The site posed a mixed chemical problem. Its helices offered aliphatic and aromatic side chains, which favor burial, while an adjoining loop offered backbone and polar groups that need hydrogen-bond partners once water is displaced. The target was a lysozyme inhibitor LprI family protein from Acetobacteraceae, possibly a single domain of it, and the binder was a nanobody. Every structure and binding effect below was computed rather than measured.

Target: MRKTLPLAILFSIASGAHLPLAEPAGQETDGCLAPLNTAAIVTCLDTEAEAWDQRLNTAYAALQKRIFPQQREPLRAAQRLWIHYRDANCRFYGAQDGSIRQIEVALCRRDMTRSRARELDAAMPAH

Starting nanobody: QVQLVESGGGLVQAGGSLRLSCAASGFTSSNAIMHWYRQAPGKEREWVAAIIGIFGSTHYADSVKGRFTISRDNAKNTVYLQMNSLKPEDTAVYYCNVAILQDDDNFVQYWGQGTQVTVSS

The two are predicted to dock like this:
Amino acid sequence: MRKTLPLAILFSIASGAHLPLAEPAGQETDGCLAPLNTAAIVTCLDTEAEAWDQRLNTAYAALQKRIFPQQREPLRAAQRLWIHYRDANCRFYGAQDGSIRQIEVALCRRDMTRSRARELDAAMPAH
Amino acid sequence: QVQLVESGGGLVQAGGSLRLSCAASGFTSSNAIMHWYRQAPGKEREWVAAIIGIFGSTHYADSVKGRFTISRDNAKNTVYLQMNSLKPEDTAVYYCNVAILQDDDNFVQYWGQGTQVTVSS
């Protein structure tokens, strides 16, 4: 049996303090589409997606500690399904014939990861 | 051969709306990223919005997200910027831009002449 990393990114941040929403370092929202080279655009988007992935992992870990015990398995199950959904959805964009499909896949991954991170942040229980 | 012509600028009071148009010719949208940029007096040109690819996904600068909408009509070869809830800081010359994939990895960009938008307090 192989242990896979359902959320290989859970160890991105070891901060002990719970902080309110913080923007990823160096973010230039949607400025990634300005470069005139496909590789530069994709690299910019992938860097932002990684920053949002780290934010997502932080939000998930914090949420798991603060929700009711009976909510923990439903959240874990939802996150596993969301990862599969993201991967499949972004493969759909990559299966098109458009010559800029690499950029559309990278946009899909960044945007879905950002949206999920914000969703988990918003789900944080009040005191 | 690539030509971009903006229109629809003007003077409007804060809180008002304008719709910019960019009539485009000389390229196919499947190989292009279409942008709106703006430049306020004495400032550097800044990116505002983009529409990309066959699916026409849309992207916005944080300063305009929720207020501006980029769209296109492929039958008319026209890109639009609907600007709502305008603020004095939106005052600028607005430029249509298209980045066209020229070879495997490189884009060439083209600019329109620009259209003035003035938002009075």
């Amino acid at each position: 049996m192989r242990k896979t990393l359902p959320l290989a990114i859970l160890f991105s941040i070891a901060s002990g303090a719970h902080l309110p929403l913080a923007e990823p370092a160096g973010q230039e929202t949607d400025g990634c589409l300005a470069p005139l080279n496909t590789a530069a655009i994709v690299t910019c988007l992938d860097t932002e997606a990684e920053a949002w992935d780290q934010r997502l992992n932080t939000a998930y870990a914090a949420l798991q500690k603060r929700i009711f015990p009976q909510q923990r398995e439903p959240l874990r199950a939802a996150q596993r399904l969301w990862i599969h959904y993201r991967d499949a959805n972004c493969r759909f964009y990559g299966a098109q014939d458009g010559s800029i499909r690499q950029i559309e896949v990278a946009l899909c991954r960044r945007d879905m990861t950002r949206s999920r991170a914000r969703e988990l942040d918003a789900a944080m229980p009040a005191h | 051969q690539v030509q971009l012509v903006e229109s629809g600028g003007g003077l409007v009071q804060a809180g008002g709306s304008l719709r910019l148009s960019c009539a485009a010719s000389g390229f196919t949208s499947s190989n292009a990223i279409m942008h709106w940029y703006r430049q306020a007096p004495g400032k550097e040109r800044e990116w505002v919005a983009a529409i990309i690819g066959i699916f026409g996904s849309t992207h916005y600068a944080d300063s305009v997200k929720g207020r501006f909408t980029i769209s296109r009509d492929n039958a008319k070869n026209t890109v639009y910027l609907q600007m709502n809830s305008l603020k004095p800081e939106d005052t600028a010359v607005y430029y249509c831009n298209v980045a066209i994939l020229q070879d495997d990895d490189n884009f060439v960009q083209y600019w329109g002449q620009g259209t003035q938008v003035t938002v009075s307090s």

Numbering runs sequentially along each chain, not by an antibody scheme. At the outset, the binder's CDR2 lay against target helical residues including Phe92, Tyr93, Ile100, Ile103 and Leu107, while CDR3 reached target Leu36, Asn37 and Thr38. Each variant was built on the best design so far, called the parent.

## Variant 1: Asp105Gly

The Asp105Gly variant was predicted to bind the target more avidly than the parent. In CDR3, Asp105 had used its backbone to hydrogen-bond with target Asn37 and Thr38. Glycine kept the backbone-to-backbone bond with Thr38, and its other bonding shifted from Asn37 to Thr38. Its flexibility may have eased this close approach. The mutation was carried forward.

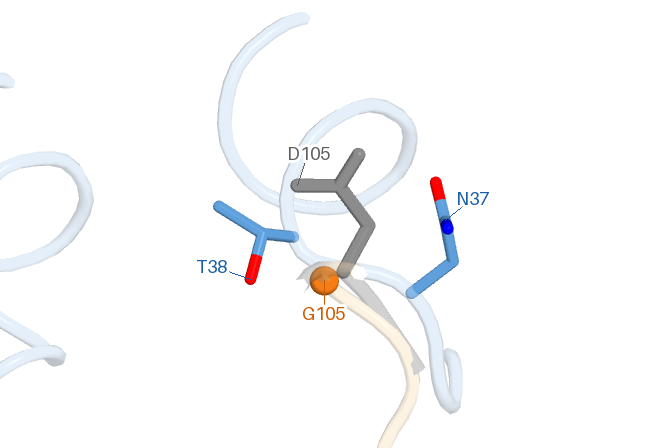
Asp105Gly beside target Asn37 and Thr38, with the old side chain gray, the new one orange and target residues blue. Throughout, dashed lines are the polar contacts of just the one model drawn; the text follows the consensus of the predictions, so the two can differ.

## Variant 2: Ala32Val

As a variant of the parent, Ala32Val was a weaker binder in the model. This CDR1 position only grazed target Ile100 with either side chain, and binder His59 lost its contact with target Asp30. The extra bulk bought no packing and may have nudged the binder out of place.

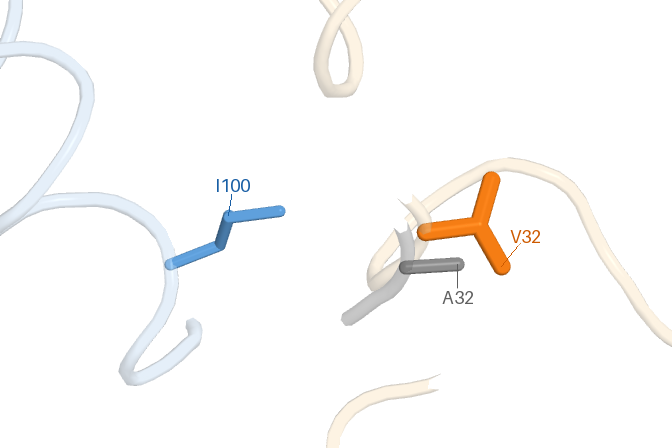
Ala32Val near target Ile100.

## Variant 3: Gly53Arg

Grafting Gly53Arg onto the parent loosened its predicted grip. The CDR2 glycine had only skimmed target Ile100 and Glu104, whereas arginine formed a salt bridge with Glu104 and a hydrogen bond to Gln96. However, binder Phe55 lost touch with target Phe92. The new polar bonds may not have repaid the disturbance to CDR2.

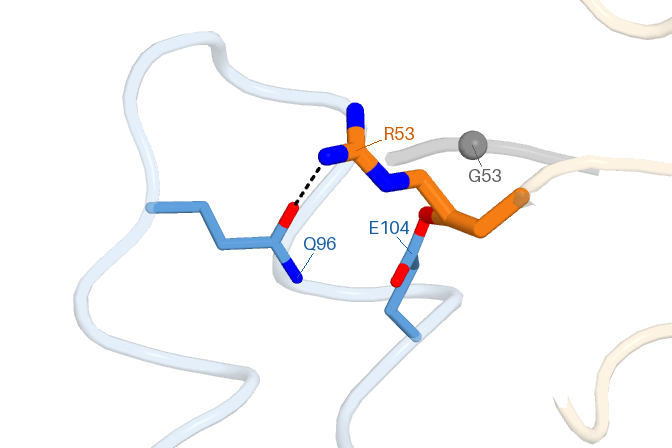
Gly53Arg with target Gln96 and Glu104, the old binder laid onto the new pose.

## Variant 4: Phe55Arg + Phe107Val

For predicted binding, Phe55Arg + Phe107Val was detrimental. In CDR2, Arg55 kept target Tyr93 but lost Phe92. In CDR3, Val107 still touched target Leu36 and Asn37, but gave up phenylalanine's backbone bond to Leu36 and its reach to Ile41, Ile100 and Ile103. Binder Asn106 also lost its bond to target Asn37. Either mutation could have been responsible.

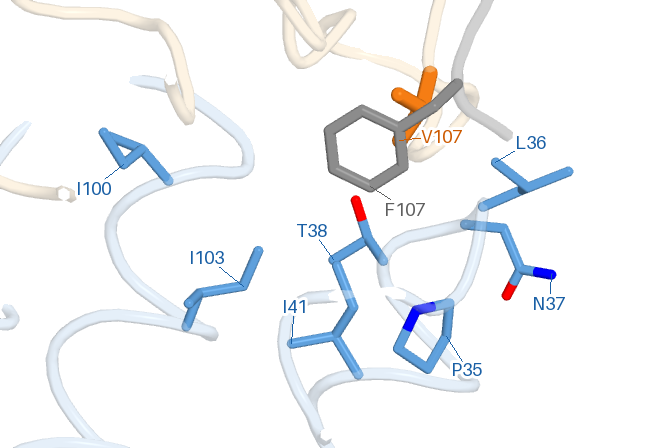
Phe107Val among target residues including Leu36, Asn37, Ile41, Ile100 and Ile103.

## Variant 5: Ser30Leu + Leu101Ile + Asn106Asp

The Ser30Leu + Leu101Ile + Asn106Asp variant was expected to bind less avidly than the parent. Binder Ser30 had lain at the rim, Leu101 against target Ser99, and Asn106 within hydrogen-bonding reach of target Asn37. Aspartate cannot donate a side-chain hydrogen bond as asparagine can, but no reliable pose emerged to show whether that mattered.

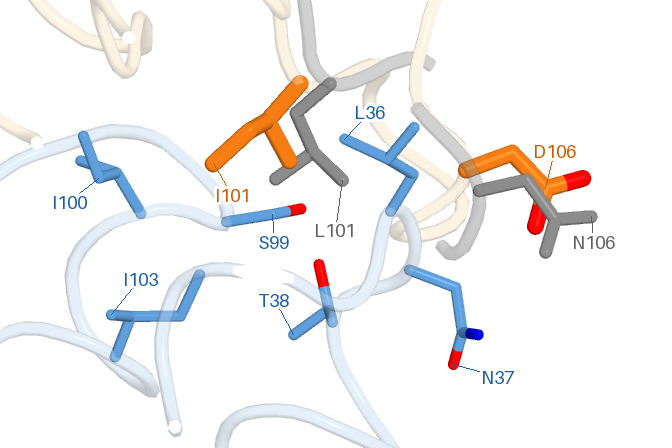
Leu101Ile and Asn106Asp near target Asn37, Thr38, Ser99 and Ile100.

## Variant 6: Ser30Glu + Ile33Tyr + Ile54Val

Ser30Glu + Ile33Tyr + Ile54Val made a far weaker binder in the prediction. In the parent, CDR1's Ile33 rested on target Ile100, and the backbone of CDR2's Ile54 bonded to target Glu104. Tyrosine may have been too large for that spot, but the variant could not be placed with confidence, so the cause stayed open.

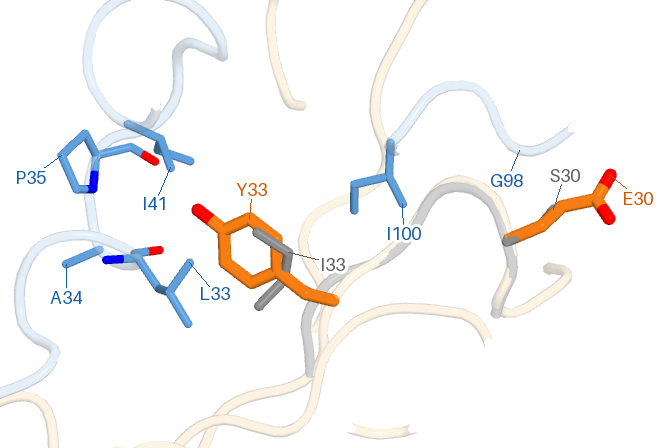
Ile33Tyr and Ser30Glu near target Leu33, Ile41 and Ile100, the variant laid onto the earlier design's pose.

## Variant 7: Gly53Tyr + Leu101Gln

Introducing Gly53Tyr + Leu101Gln weakened the parent's modelled hold. Gln101 kept leucine's contact with target Ser99 and added hydrogen bonds to Ser99 and Thr38. Tyr53 found no lasting partner, and neighboring Ile52 traded target Ile103 for Glu104. Together with the arginine result, this suggested that CDR2 preferred glycine at 53, although glutamine may have shared the blame.

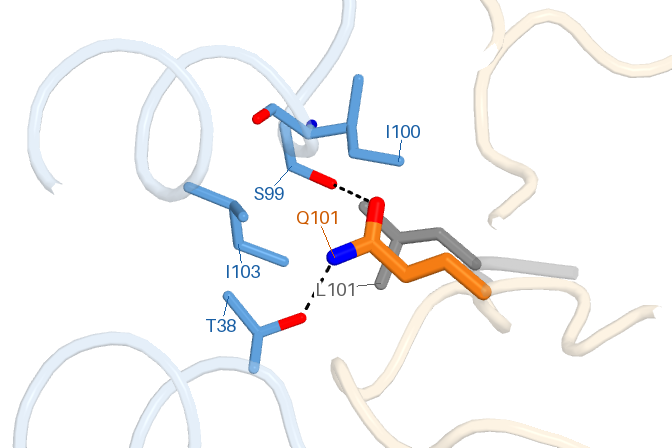
Leu101Gln with target Thr38, Ser99, Ile100 and Ile103.

## Variant 8: Ser30Ile + Ile33Gly + Ile52Leu

Ser30Ile + Ile33Gly + Ile52Leu was computed to be detrimental to binding. The nanobody adopted a different pose, with Leu52 against target Asp46 and Thr47, Gly33 brushing Thr47, and Ile30 making no stable contact. Binder Ile33 and Ile52 had both met target Ile100, and Ile52 also Ile103 and Leu107, so altering them together may have unseated a hydrophobic anchor.

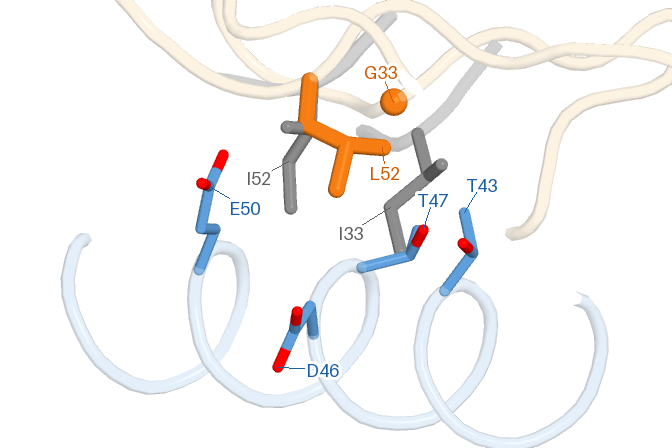
Ile52Leu and Ile33Gly near target Asp46 and Thr47, the old binder laid onto the new pose.

## Variant 9: His35Ile + Leu101Tyr + Phe107Met

The His35Ile + Leu101Tyr + Phe107Met variant was likely to bind far less avidly than the parent. It altered the binder's contacts with target Leu33 (from His35), Ser99 (from Leu101) and the patch around Leu36 (from Phe107) all at once. With no trustworthy pose, the loss could not be traced to any one of them.

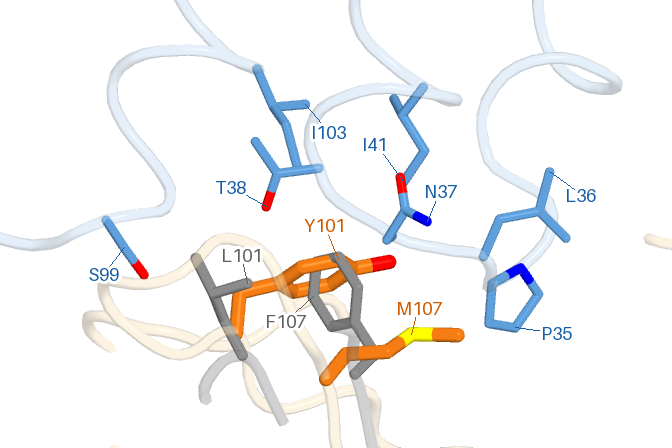
Leu101Tyr and Phe107Met near target Leu36, Ile41, Ser99 and Ile103.

## Variant 10: Phe55Tyr + Phe107Asn

Relative to the parent, Phe55Tyr + Phe107Asn was a stronger predicted binder. Tyr55 preserved the aromatic contacts with target Phe92 and Tyr93. Asn107 gave up target Ile41, Ile100 and Ile103, but kept the backbone bond to Leu36 and added hydrogen bonds to the Leu36 backbone and Thr38. Unlike valine, an amide could satisfy these polar groups, which plausibly helped, though neither mutation was tested alone. Elsewhere, binder Gln102 gained a bond to target Ser99, while Asn106 lost its bond to Asn37. Both mutations entered the parent.

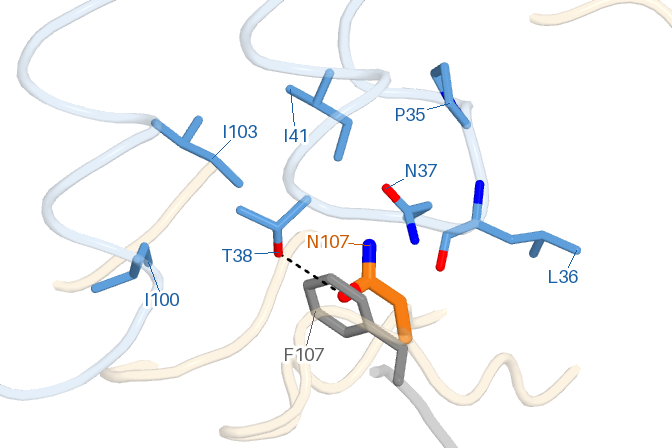
Phe107Asn among target residues including Leu36, Asn37, Thr38 and Ile41.

## Variant 11: Gly105Ser

Grafting Gly105Ser onto the parent was predicted to loosen its grip. Serine lost glycine's backbone bond with target Thr38 and only brushed Asn37 and Thr38. New bonds from binder Tyr60 and Lys65 to target Asp30 did not compensate. Glycine had now outperformed both aspartate and serine, suggesting that this turn worked best without a side chain.

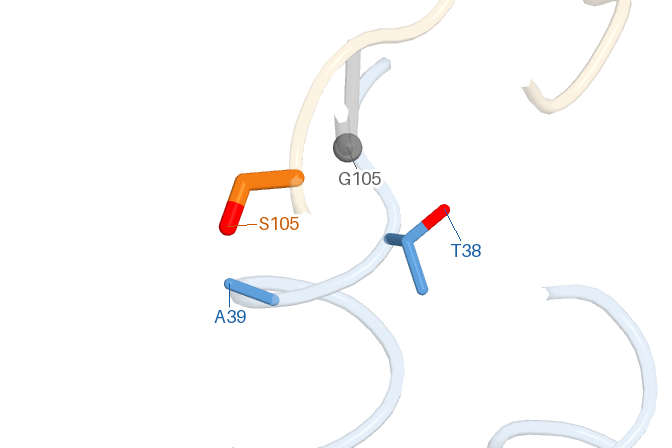
Gly105Ser beside target Thr38 and Ala39.

## Variant 12: Ala50Leu

For modelled binding, Ala50Leu was strongly detrimental. Ala50, at the base of CDR2, had lightly touched target Leu33, and the variant yielded no dependable pose. The slight contact probably did not signal spare room, since binder His35, Ile52 and His59 already surrounded that target leucine.

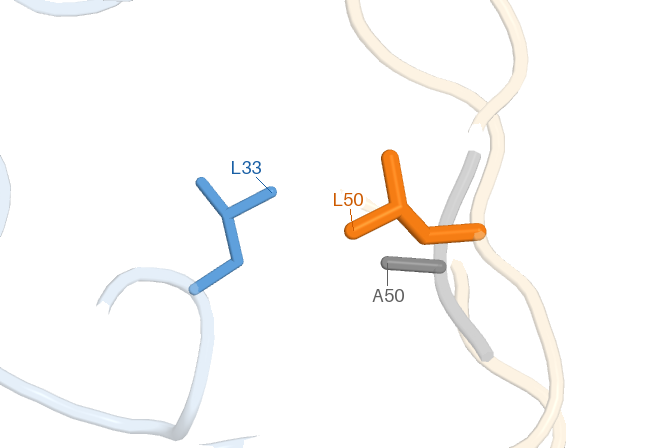
Ala50Leu beside target Leu33.

## Variant 13: Gly105Tyr + Gln109Trp

The Gly105Tyr + Gln109Trp variant was expected to bind much less avidly than the parent. Tyr105 leaned on target Ala39 in place of the backbone bond with Thr38, while Trp109 added target Pro35 to glutamine's contact with Leu36. The loss fitted a preference for glycine at 105, but tryptophan's share was unresolved.

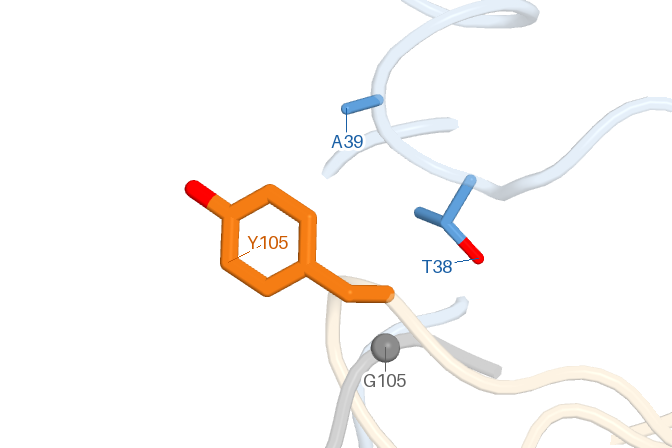
Gly105Tyr beside target Thr38 and Ala39.

## Variant 14: Tyr55Ile + Gln109Val

As a variant of the parent, Tyr55Ile + Gln109Val was a much weaker binder by prediction. Val109 still met target Leu36, but Ile55 retained only Tyr93 of the target's aromatic pair. Arginine had lost Phe92 too, so spanning both rings seemed to need an aromatic side chain, although both replacements came with a second mutation.

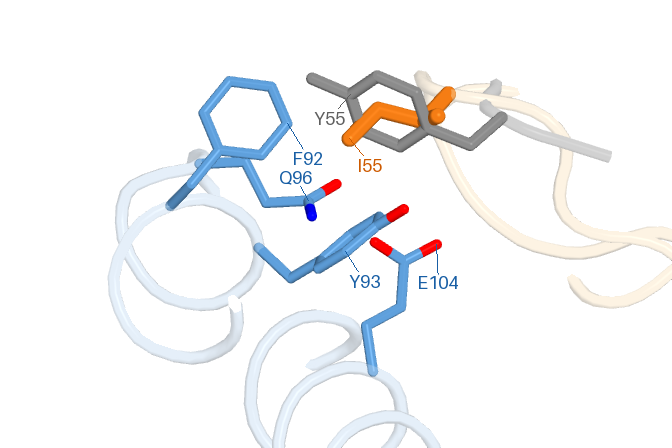
Tyr55Ile facing target Phe92, Tyr93, Gln96 and Glu104.

## Variant 15: Tyr55Phe + Ala99Tyr + Leu101Ile

Adding Tyr55Phe + Ala99Tyr + Leu101Ile greatly improved the parent's predicted grip. In CDR3, Ala99 had made no consistent contact, whereas tyrosine lay along target Ala34, Pro35 and Leu36 and hydrogen-bonded to the Ala34 backbone. The restored Phe55 held target Phe92 and Tyr93, Ile101 kept Ile100 but not Ile103, and Asn106 regained its bond to Asn37. Tyr99, pairing a ring with a hydroxyl, was the likeliest contributor, though it was not isolated. All three mutations were carried forward.

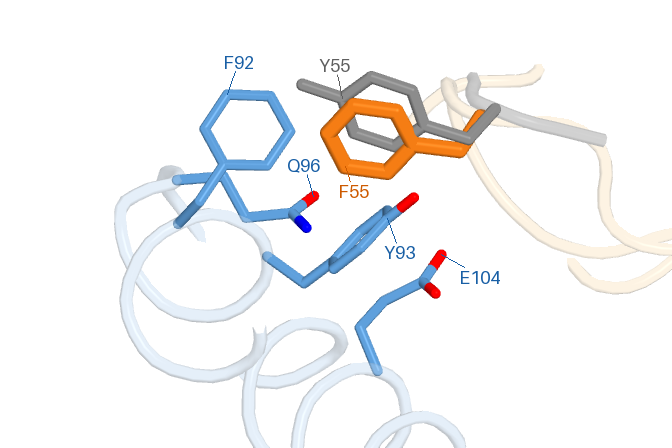
Tyr55Phe facing target Phe92, Tyr93, Gln96 and Glu104.

## Variant 16: Ala32Phe + Tyr99Met

Ala32Phe + Tyr99Met was predicted to be highly detrimental to binding. Met99 touched only target Leu36, losing Pro35, Ala34 and the backbone hydrogen bond. Phe32, like alanine and valine before it, merely grazed target Ile100. Losing tyrosine was a plausible cause, but enlarging position 32 had already been unfavorable alone.

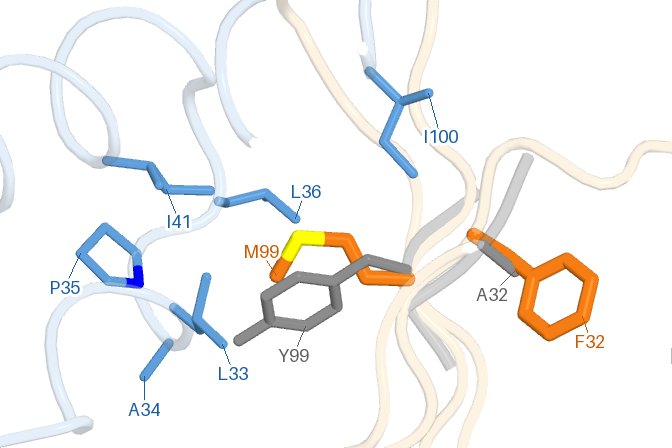
Tyr99Met and Ala32Phe near target Ala34, Pro35, Leu36 and Ile100, the old binder laid onto the new pose.

## Variant 17: Ile33Leu + Asp103Leu + Gly105Gln

The Ile33Leu + Asp103Leu + Gly105Gln variant was likely to bind far less avidly than the parent. Binder Ile33 and Asp103 had made only glancing contacts, while the Gly105 backbone bonded to target Asn37 and Thr38. Replacing that glycine was the natural suspect, but no credible pose was available to check.

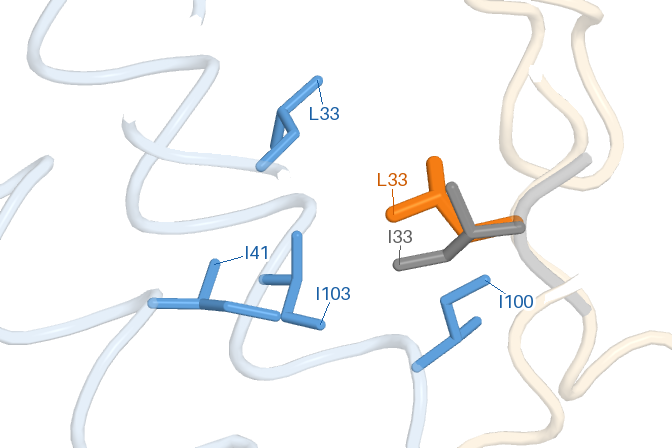
Ile33Leu near target Leu33, Ile41, Ile100 and Ile103.

## What the predictions favored

The best design was variant 15, which differed from the start by Ala99Tyr + Leu101Ile + Asp105Gly + Phe107Asn, all in CDR3. It was predicted to bind far better than the starting nanobody, with a confidently modelled interface.

Final nanobody: QVQLVESGGGLVQAGGSLRLSCAASGFTSSNAIMHWYRQAPGKEREWVAAIIGIFGSTHYADSVKGRFTISRDNAKNTVYLQMNSLKPEDTAVYYCNVYIIQDDGNNVQYWGQGTQVTVSS

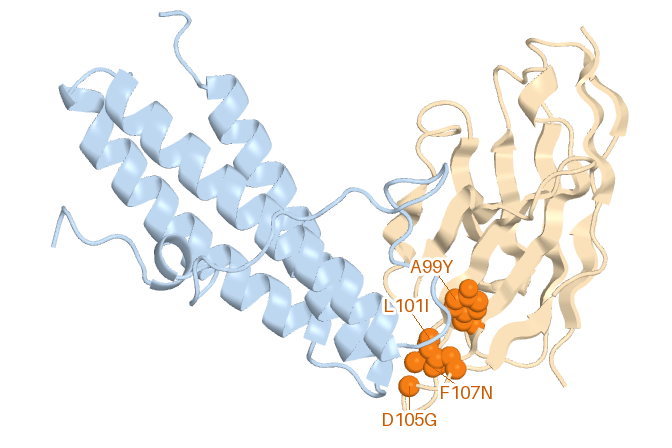
The final complex, with the target pale blue, the binder pale orange and side chains that differ from the start as orange spheres.

On the target's helices, the predictions favored nonpolar partners: phenylalanine or tyrosine at binder position 55 for target Phe92 and Tyr93, Ile52 against target Ile100, Ile103 and Leu107, and an aliphatic residue at 101 beside Ile100. Target Leu33 was enclosed by binder His35, Ala50, Ile52 and His59, while framework Trp47 and Lys65 met target Asp30.

Along the target's stretch from Ala34 to Thr38, they favored hydrogen bonding combined with a close fit: binder Tyr99 to cover the loop and bond to its backbone, Gly105 for a backbone approach to Thr38, and asparagines at 106 and 107 for Asn37, Leu36 and Thr38. Support for Tyr99, Ile101 and Asn107 came only from combined mutations.

The changes to avoid were added bulk at binder positions 32 and 50, replacement of the glycines at 53 and 105, and probably loss of the ring at 55 or 99. Even a new salt bridge did not improve predicted binding when existing packing or backbone bonds were lost with it.